User: The target is a DUF4325 domain-containing protein from Chloroflexota.

Target sequence: MNRIQLAEQIGKYCVTVQDGQRVYAQIYPLLKAAQPVQLDFAGVQVVASPFLNVAVGRLLRDFDSETLNKLLKFENLAVGFKPILRRVIENAKRYYADPKYREAVEAVITKREEDFDAD

Starting nanobody: QVQLQESGGGLVQPGGSLRLSCAASGSISSFDDVGWYRQDPGKGRELVALISSGGSTDYAGSVKGRFTISRDNAKNTVYLEMSSLKPEDTAVYYCNANNLRSGPFDEDFWGQGTQVTVSS

Co-folded model of the target and the binder:
């Protein structure tokens, strides 16, 4: 099980783009390999949208909501921070609804299926 | 289909009280998180109060001690009791909810909004 203890790895303030990038880089390959990931917010005192936009929102470029709900869990997230997370996700969905991005993602998926069938 | 309907807004004098209601219609049997947000013209929505399915609450600092959020699961209704109202509380108030069985990446629901105006 892939548990990421955010307070231990980045500290009590999950607020910066830079920290968001560190978390994103760590969890993206695990999610791509269909491995469950738990983001553990125990000990985190502040969560802000610049962090969440990069760590979580950017995932919606390459993963759909069903996959992320299945594989990515948010543990010990204080109730007051849940709205920030939901607004980040809502905004990312709108942003990545761009047909160019959606077509590019679908083309990559189709190529993988064709390569698998050829093997 | 789930629809959220706010009610209870209106015009009130400073120091007055209002009770807002958010009722769900359709087949939804329970909400996970329900929140009240407010918005001034040309600004973003601000969280006012939040209540979880387990009853945990959170409030914006500007309303703490004056507003109380509560839920009645039998009626699928959430309330915002507003007291000691100030002109700064003037806004459109929106109800927002998610389904208990949904994940954070599923869509949540918004009401149409109800106007609250605090003016002498």
């Amino acid at each position: 099980m892939n548990r990421i203890q955010l307070a231990e790895q980045i500290g009590k303030y999950c607020v910066t783009v830079q920290d968001g990038q560190r978390v994103y880089a760590q969890i993206y390959p695990l999610l791509k390999a269909a491995q469950p990931v738990q983001l553990d917010f125990a000990g985190v005192q502040v969560v802000a949208s610049p962090f969440l936009n990069v760590a979580v929102g950017r995932l919606l470029r390459d993963f759909d909501s069903e996959t992320l709900n299945k594989l990515l869990k948010f543990e010990n997230l204080a109730v007051g921070f849940k709205p920030i997370l939901r607004r980040v996700i809502e905004n990312a969905k709108r942003y990545y609804a761009d047909p160019k991005y959606r077509e590019a993602v679908e083309a990559v998926i189709t190529k993988r299926e064709e390569d698998f069938d050829a093997d | 289909q789930v629809q959220l309907q706010e009610s209870g807004g209106g015009l009130v004098q400073p120091g007055g009280s209002l009770r807002l209601s958010c009722a769900a219609s359709g087949s939804i049997s329970s909400f996970d998180d329900v929140g009240w947000y407010r918005q001034d013209p040309g600004k973003g929505r601000e969280l006012v109060a939040l209540i979880s399915s387990g009853g945990s609450t959170d409030y914006a600092g500007s309303v703490k001690g004056r507003f109380t959020i509560s839920r009645d699961n039998a009626k699928n209704t959430v309330y915002l009791e507003m007291s000691s109202l100030k002109p700064e509380d003037t806004a459109v108030y929106y109800c927002n909810a998610n389904n208990l069985r949904s994940g954070p990446f599923d869509e949540d629901f918004w009401g149409q909004g109800t106007q609250v105006t605090v003016s002498s």

Expert: Every structure and binding outcome here is a prediction, and none has been measured.

User: The first trial is p.Pro104Asp, numbering sequentially along the nanobody. This CDR3 proline rests against target Phe74. What happens?

Expert: The mutation is predicted to be very harmful, so the starting design remains the baseline. No reliable pose emerges, possibly because a charged carboxylate is poorly suited to lying beside an aromatic ring.

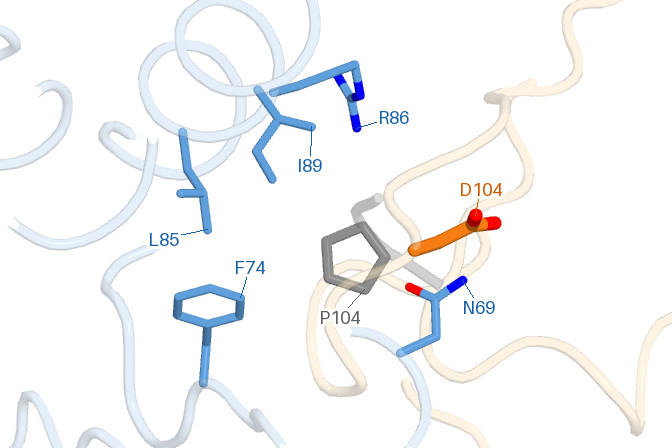
Binder p.Pro104Asp near target Phe74 and Arg86, with the old side chain gray, the new one orange and target residues blue. Dashes in these pictures mark polar contacts in a single prediction; the text counts only contacts that most of the models share.

User: What about p.Thr57Ile with p.Pro104Ala? In CDR2, binder Thr57 only grazes target Val79, while Pro104 lies on target Phe74.

Expert: The pair is predicted to be helpful and becomes the baseline. Binder Ile57 still just grazes Val79. Ala104 keeps the Phe74 contact and adds backbone hydrogen bonds to target Asn69 and Arg86. Removing proline may free the backbone to make them, though neither mutation is tested alone.

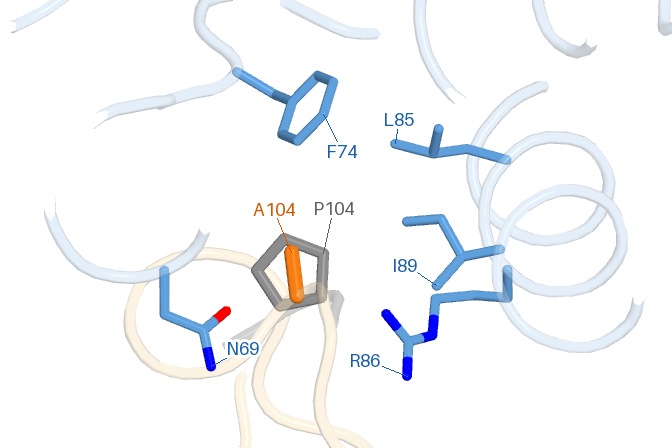
Binder p.Pro104Ala with target Asn69, Phe74 and Arg86.

User: Next come p.Ser102Val and p.Phe105Asp, both in CDR3. Binder Ser102 brushes target Asn69. Phe105 nestles among target Val56, Leu60, Leu68, Leu72, Phe74 and Ile89, and its backbone hydrogen-bonds to Ser65, Asn69 and Lys93.

Expert: Together they are predicted to be very harmful, leaving no dependable pose. Burying a charge in that hydrophobic pocket should be costly, but this trial cannot apportion the blame.

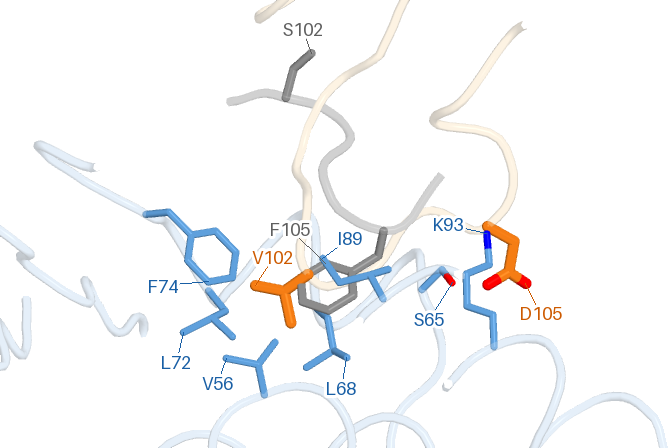
Binder p.Phe105Asp and p.Ser102Val laid onto the earlier pose, with target Val56, Leu68, Phe74 and Ile89.

User: And p.Ser102Val alone, replacing that light touch on target Asn69?

Expert: Even alone, it is predicted to be very harmful, and the pose is again uncertain. So slight a contact does not explain this. Perhaps branched valine disfavors the loop's shape.

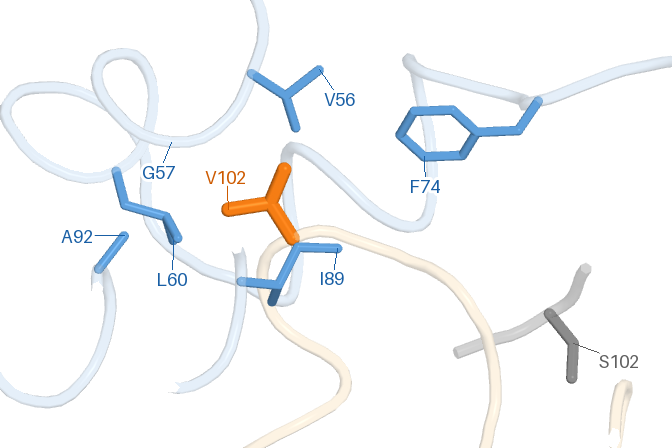
Binder p.Ser102Val laid onto the earlier pose, with target Val56, Leu60 and Phe74.

User: Now p.Leu100Gln with p.Asp108Gln. In CDR3, Leu100 leans on target Lys82, and Asp108 forms a salt bridge with target Arg86.

Expert: This combination is predicted to be strongly harmful. Binder Gln100 finds no stable partner, while Gln108 lies against Arg86 and hydrogen-bonds to target Glu90. Binder Asp33 picks up a bridge to Arg86, but backbone bonds from binder Arg101 and Ala104 disappear. Losing either the hydrophobic side chain or the charge could be responsible.

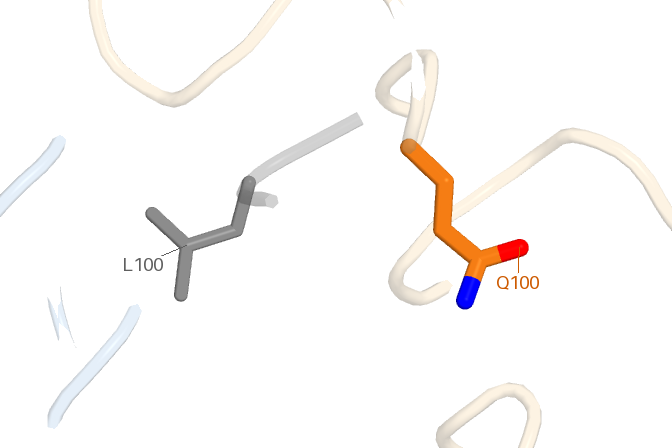
Binder p.Leu100Gln, with the old binder laid onto the new pose and no target residue near enough to draw.

User: How do p.Arg101His and p.Asp108Asn fare? The backbone of CDR3 Arg101 hydrogen-bonds to target Lys73, and Asp108 pairs with target Arg86.

Expert: They too are predicted to be very harmful. Binder His101 keeps the backbone bond, but Asn108 hardly reaches Arg86, and binder Glu107 loses its salt bridge to target Lys93. Both variants that neutralize position 108 suffer, suggesting that its charge matters, although each carries another mutation.

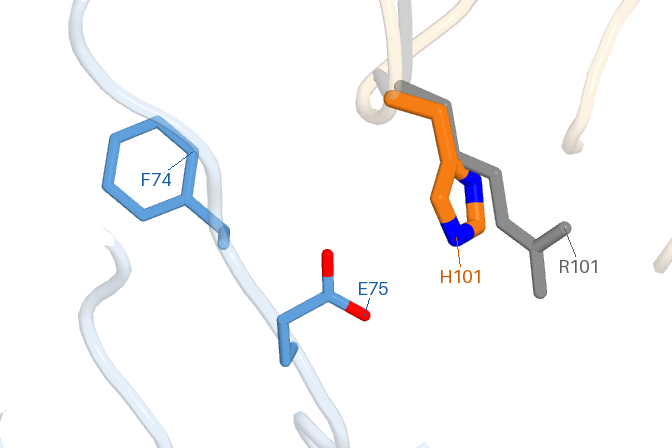
Binder p.Arg101His beside target Phe74 and Glu75.

User: Take p.Ser56Leu with p.Ala104Asp. CDR2 Ser56 contacts target Val79, while Ala104 touches target Phe74 and bonds through its backbone to Asn69 and Arg86.

Expert: The result is predicted to be very harmful, with no trustworthy pose. Aspartate at 104 has already had this effect by itself, so it is the likelier cause, and leucine's contribution is unknown.

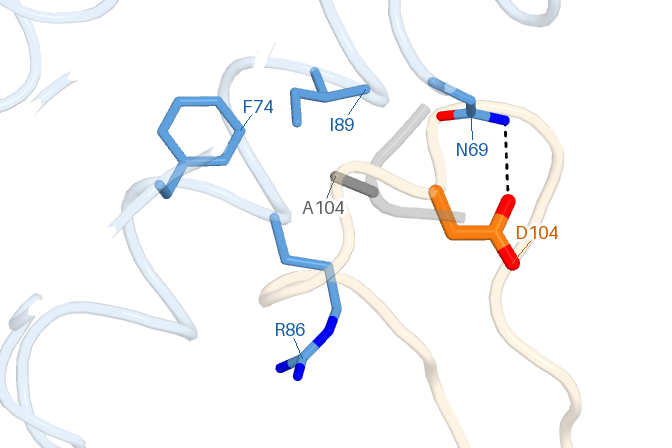
Binder p.Ala104Asp near target Asn69, Phe74 and Arg86.

User: What does p.Asn98Glu do? This CDR3 asparagine sits against target Arg86.

Expert: It is predicted to be severely harmful. Binder Glu98 forms a salt bridge with Arg86, but binder Leu50, Ser56 and Asp58 lose their contacts with target Pro83, Val79 and Gly80, respectively. The longer side chain may shift the nanobody and pull CDR2 away.

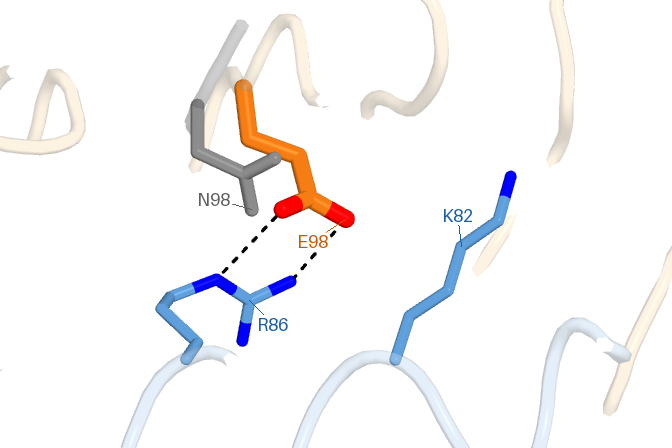
Binder p.Asn98Glu with target Lys82 and Arg86.

User: And p.Leu100Met, where the leucine rests on target Lys82?

Expert: Methionine is predicted to be helpful and joins the baseline. It packs against target Phe74, Leu85 and Arg86. Its flexible, unbranched chain probably reaches nonpolar surface that leucine cannot.

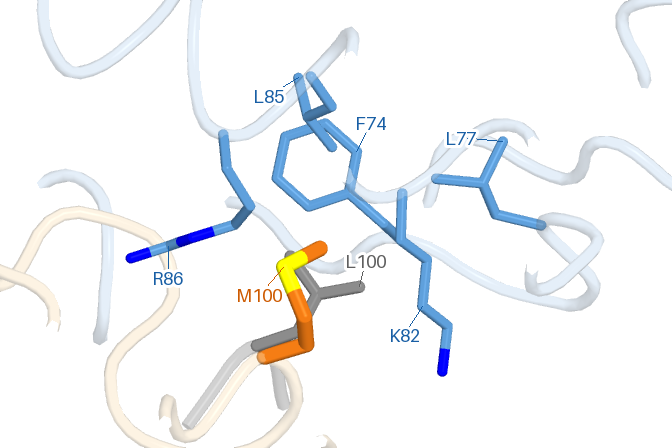
Binder p.Leu100Met among target Phe74, Lys82, Leu85 and Arg86.

User: Next is p.Gly103Arg. This CDR3 glycine only skims target Asn69 and Arg86.

Expert: This mutation is predicted to be helpful, and it is carried forward. Binder Arg103 lies along Asn69 and forms a salt bridge with target Glu66. That appears to outweigh losing the contact of binder Met100 with target Phe74 and the bond from binder Arg101 to target Lys73.

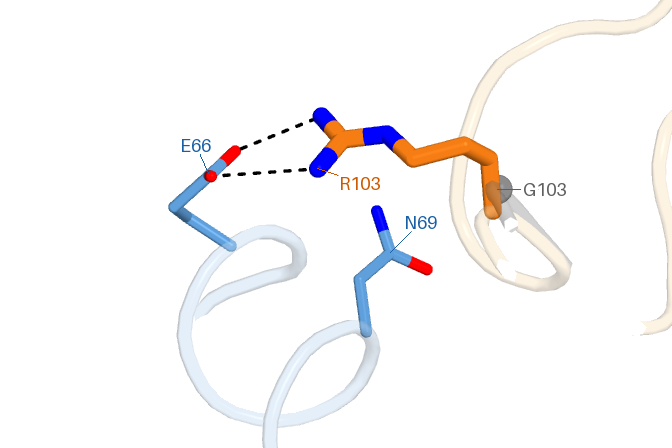
Binder p.Gly103Arg with target Glu66 and Asn69.

User: What of p.Asp58His in CDR2, where the aspartate touches target Gly80?

Expert: It is predicted to be harmless but no real gain, so the baseline keeps aspartate. Binder His58 contacts target Val79 as well as Gly80, and binder Met100 regains target Phe74. With no salt bridge to lose, this position seems not to need its charge.

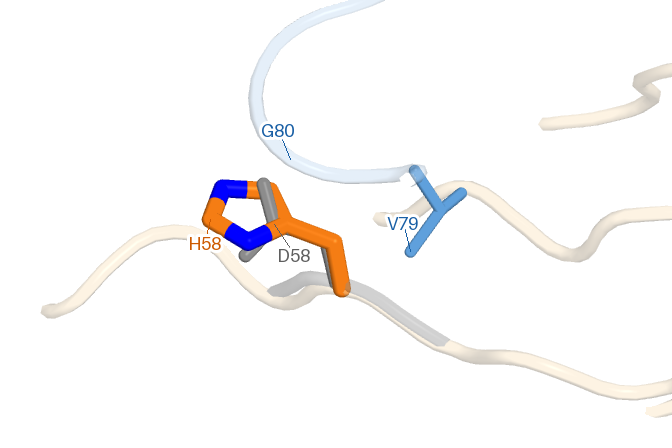
Binder p.Asp58His beside target Val79 and Gly80.

User: Consider p.Asp33Trp with p.Phe105Val. CDR1 Asp33 packs and forms a salt bridge with target Lys82, and Phe105 fills the target's hydrophobic pocket.

Expert: The two are predicted to be very harmful, and no convincing pose remains. Tryptophan trades a charge pair for bulk, while valine offers less to fill the pocket. Either could contribute.

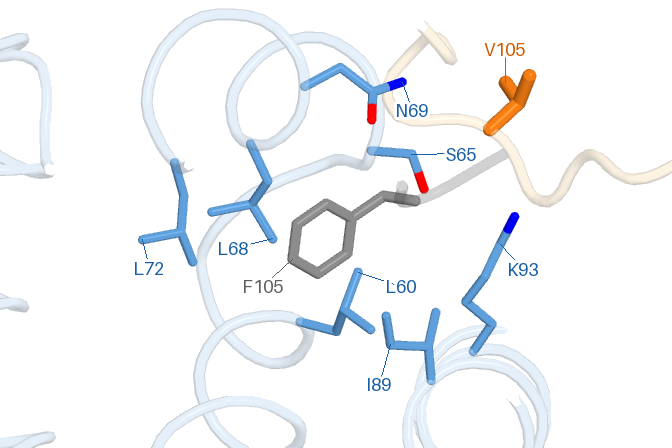
Binder p.Phe105Val laid onto the earlier pose, with target Leu60, Leu68, Leu72 and Ile89.

User: Then p.Ser56Met with p.Arg103Ala? Binder Ser56 meets target Val79, and Arg103 pairs with target Glu66 while lying on Asn69.

Expert: That pairing is predicted to be strongly harmful. Binder Met56 holds no lasting contact, and Ala103 keeps Asn69 but loses Glu66. Binder Arg101 gains a bridge to target Glu75, yet binder Leu47, Leu50 and Asp58 leave target Pro83 and Gly80. The lost charge pair and the added bulk at 56 are both plausible causes.

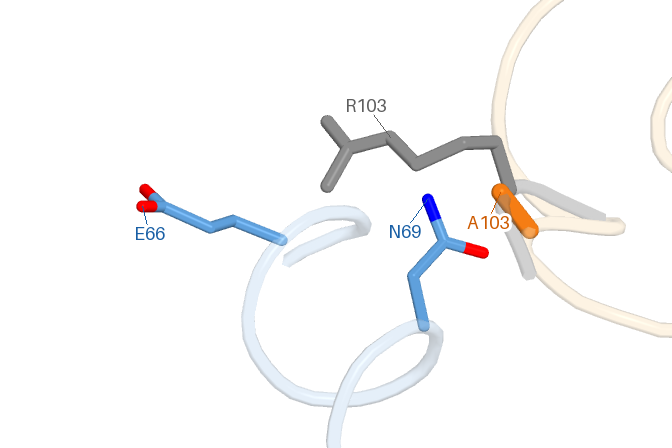
Binder p.Arg103Ala with target Glu66 and Asn69.

User: How about p.Phe105Ser, replacing the ring that sits among target Leu60, Leu68, Phe74 and their neighbors?

Expert: Serine is predicted to be very harmful and yields no reliable pose. Small and polar, it presumably leaves the pocket unfilled.

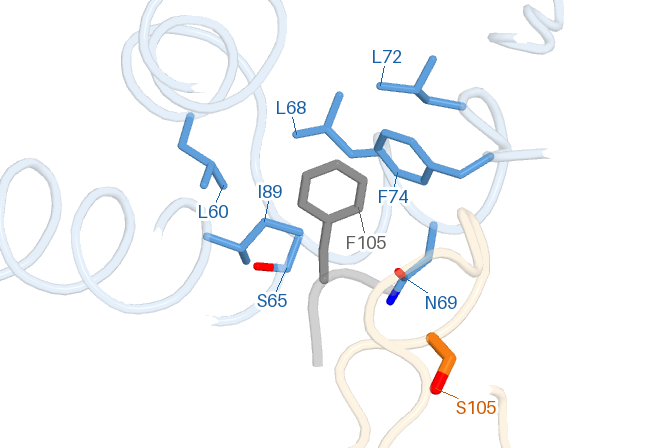
Binder p.Phe105Ser laid onto the earlier pose, with target Leu60, Leu68, Phe74 and Ile89.

User: And p.Phe105Val by itself, in the same pocket?

Expert: It is also predicted to be very harmful. Valine still touches target Leu60 and Leu68 but misses Val56, Leu72, Phe74 and Ile89, and binder Leu47 and Leu50 slip off target Pro83. Hydrophobicity apparently needs enough size to go with it. A pose does survive here, hinting that binder Trp33 added to the earlier disruption.

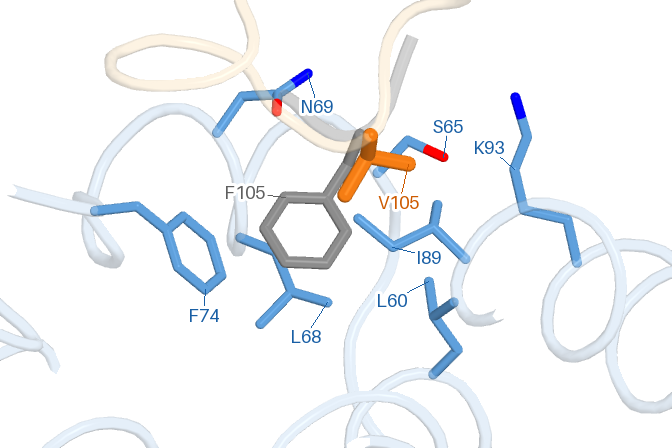
Binder p.Phe105Val with target Leu60, Leu68, Phe74 and Ile89.

User: What happens with p.Asn98Gln, at the asparagine resting on target Arg86?

Expert: The prediction is that it is harmful, though less so than glutamate. Binder Gln98 merely grazes target Lys82, and the same CDR2 contacts vanish. Since both longer residues do this, length is a likelier common cause than charge.

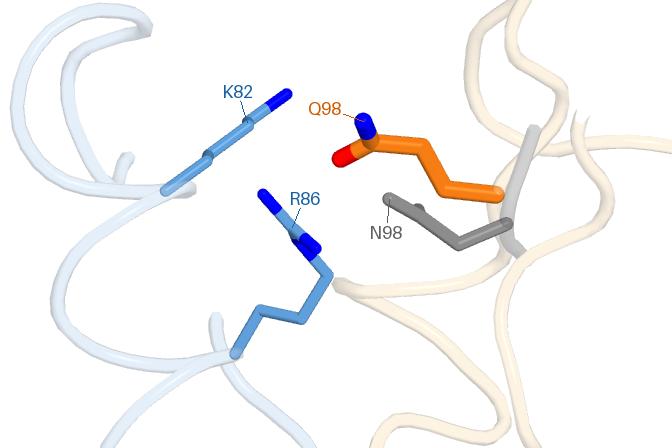
Binder p.Asn98Gln with target Lys82 and Arg86.

User: Which design is best overall, and what does this target want?

Expert: The best carries p.Thr57Ile, p.Leu100Met, p.Gly103Arg and p.Pro104Ala. It is predicted to bind far better than the start, with a confidently modelled interface.

Final nanobody: QVQLQESGGGLVQPGGSLRLSCAASGSISSFDDVGWYRQDPGKGRELVALISSGGSIDYAGSVKGRFTISRDNAKNTVYLEMSSLKPEDTAVYYCNANNMRSRAFDEDFWGQGTQVTVSS

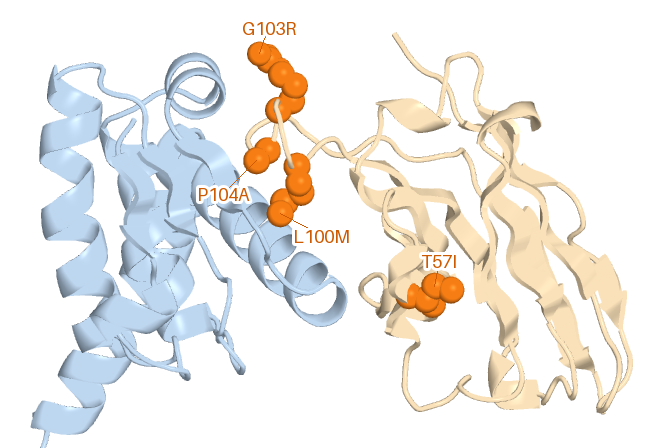
The final complex, with the target pale blue, the binder pale orange and the changed side chains as orange spheres.

The predictions favor a CDR3 anchored by a large hydrophobic residue, Phe105, in the target pocket around Leu60, Leu68, Phe74 and Ile89. Nearby, they favor serine at binder position 102, small uncharged alanine at 104 and flexible methionine at 100, against target Lys82, Leu85 and Arg86.

Complementary charges surround this anchor: binder Arg103 meets target Glu66, while binder Asp33, Glu107 and Asp108 meet target Lys82, Lys93 and Arg86. Of these, only Arg103 has its benefit isolated. Binder Leu47, Leu50, Ser56 and Asp58 cover target Val79, Gly80 and Pro83, and short Asn98 seems to keep that patch in place.

The changes to avoid, by these predictions, are a smaller or polar residue at 105, aspartate at 104, valine at 102 and a longer side chain at 98, even one that gains a salt bridge.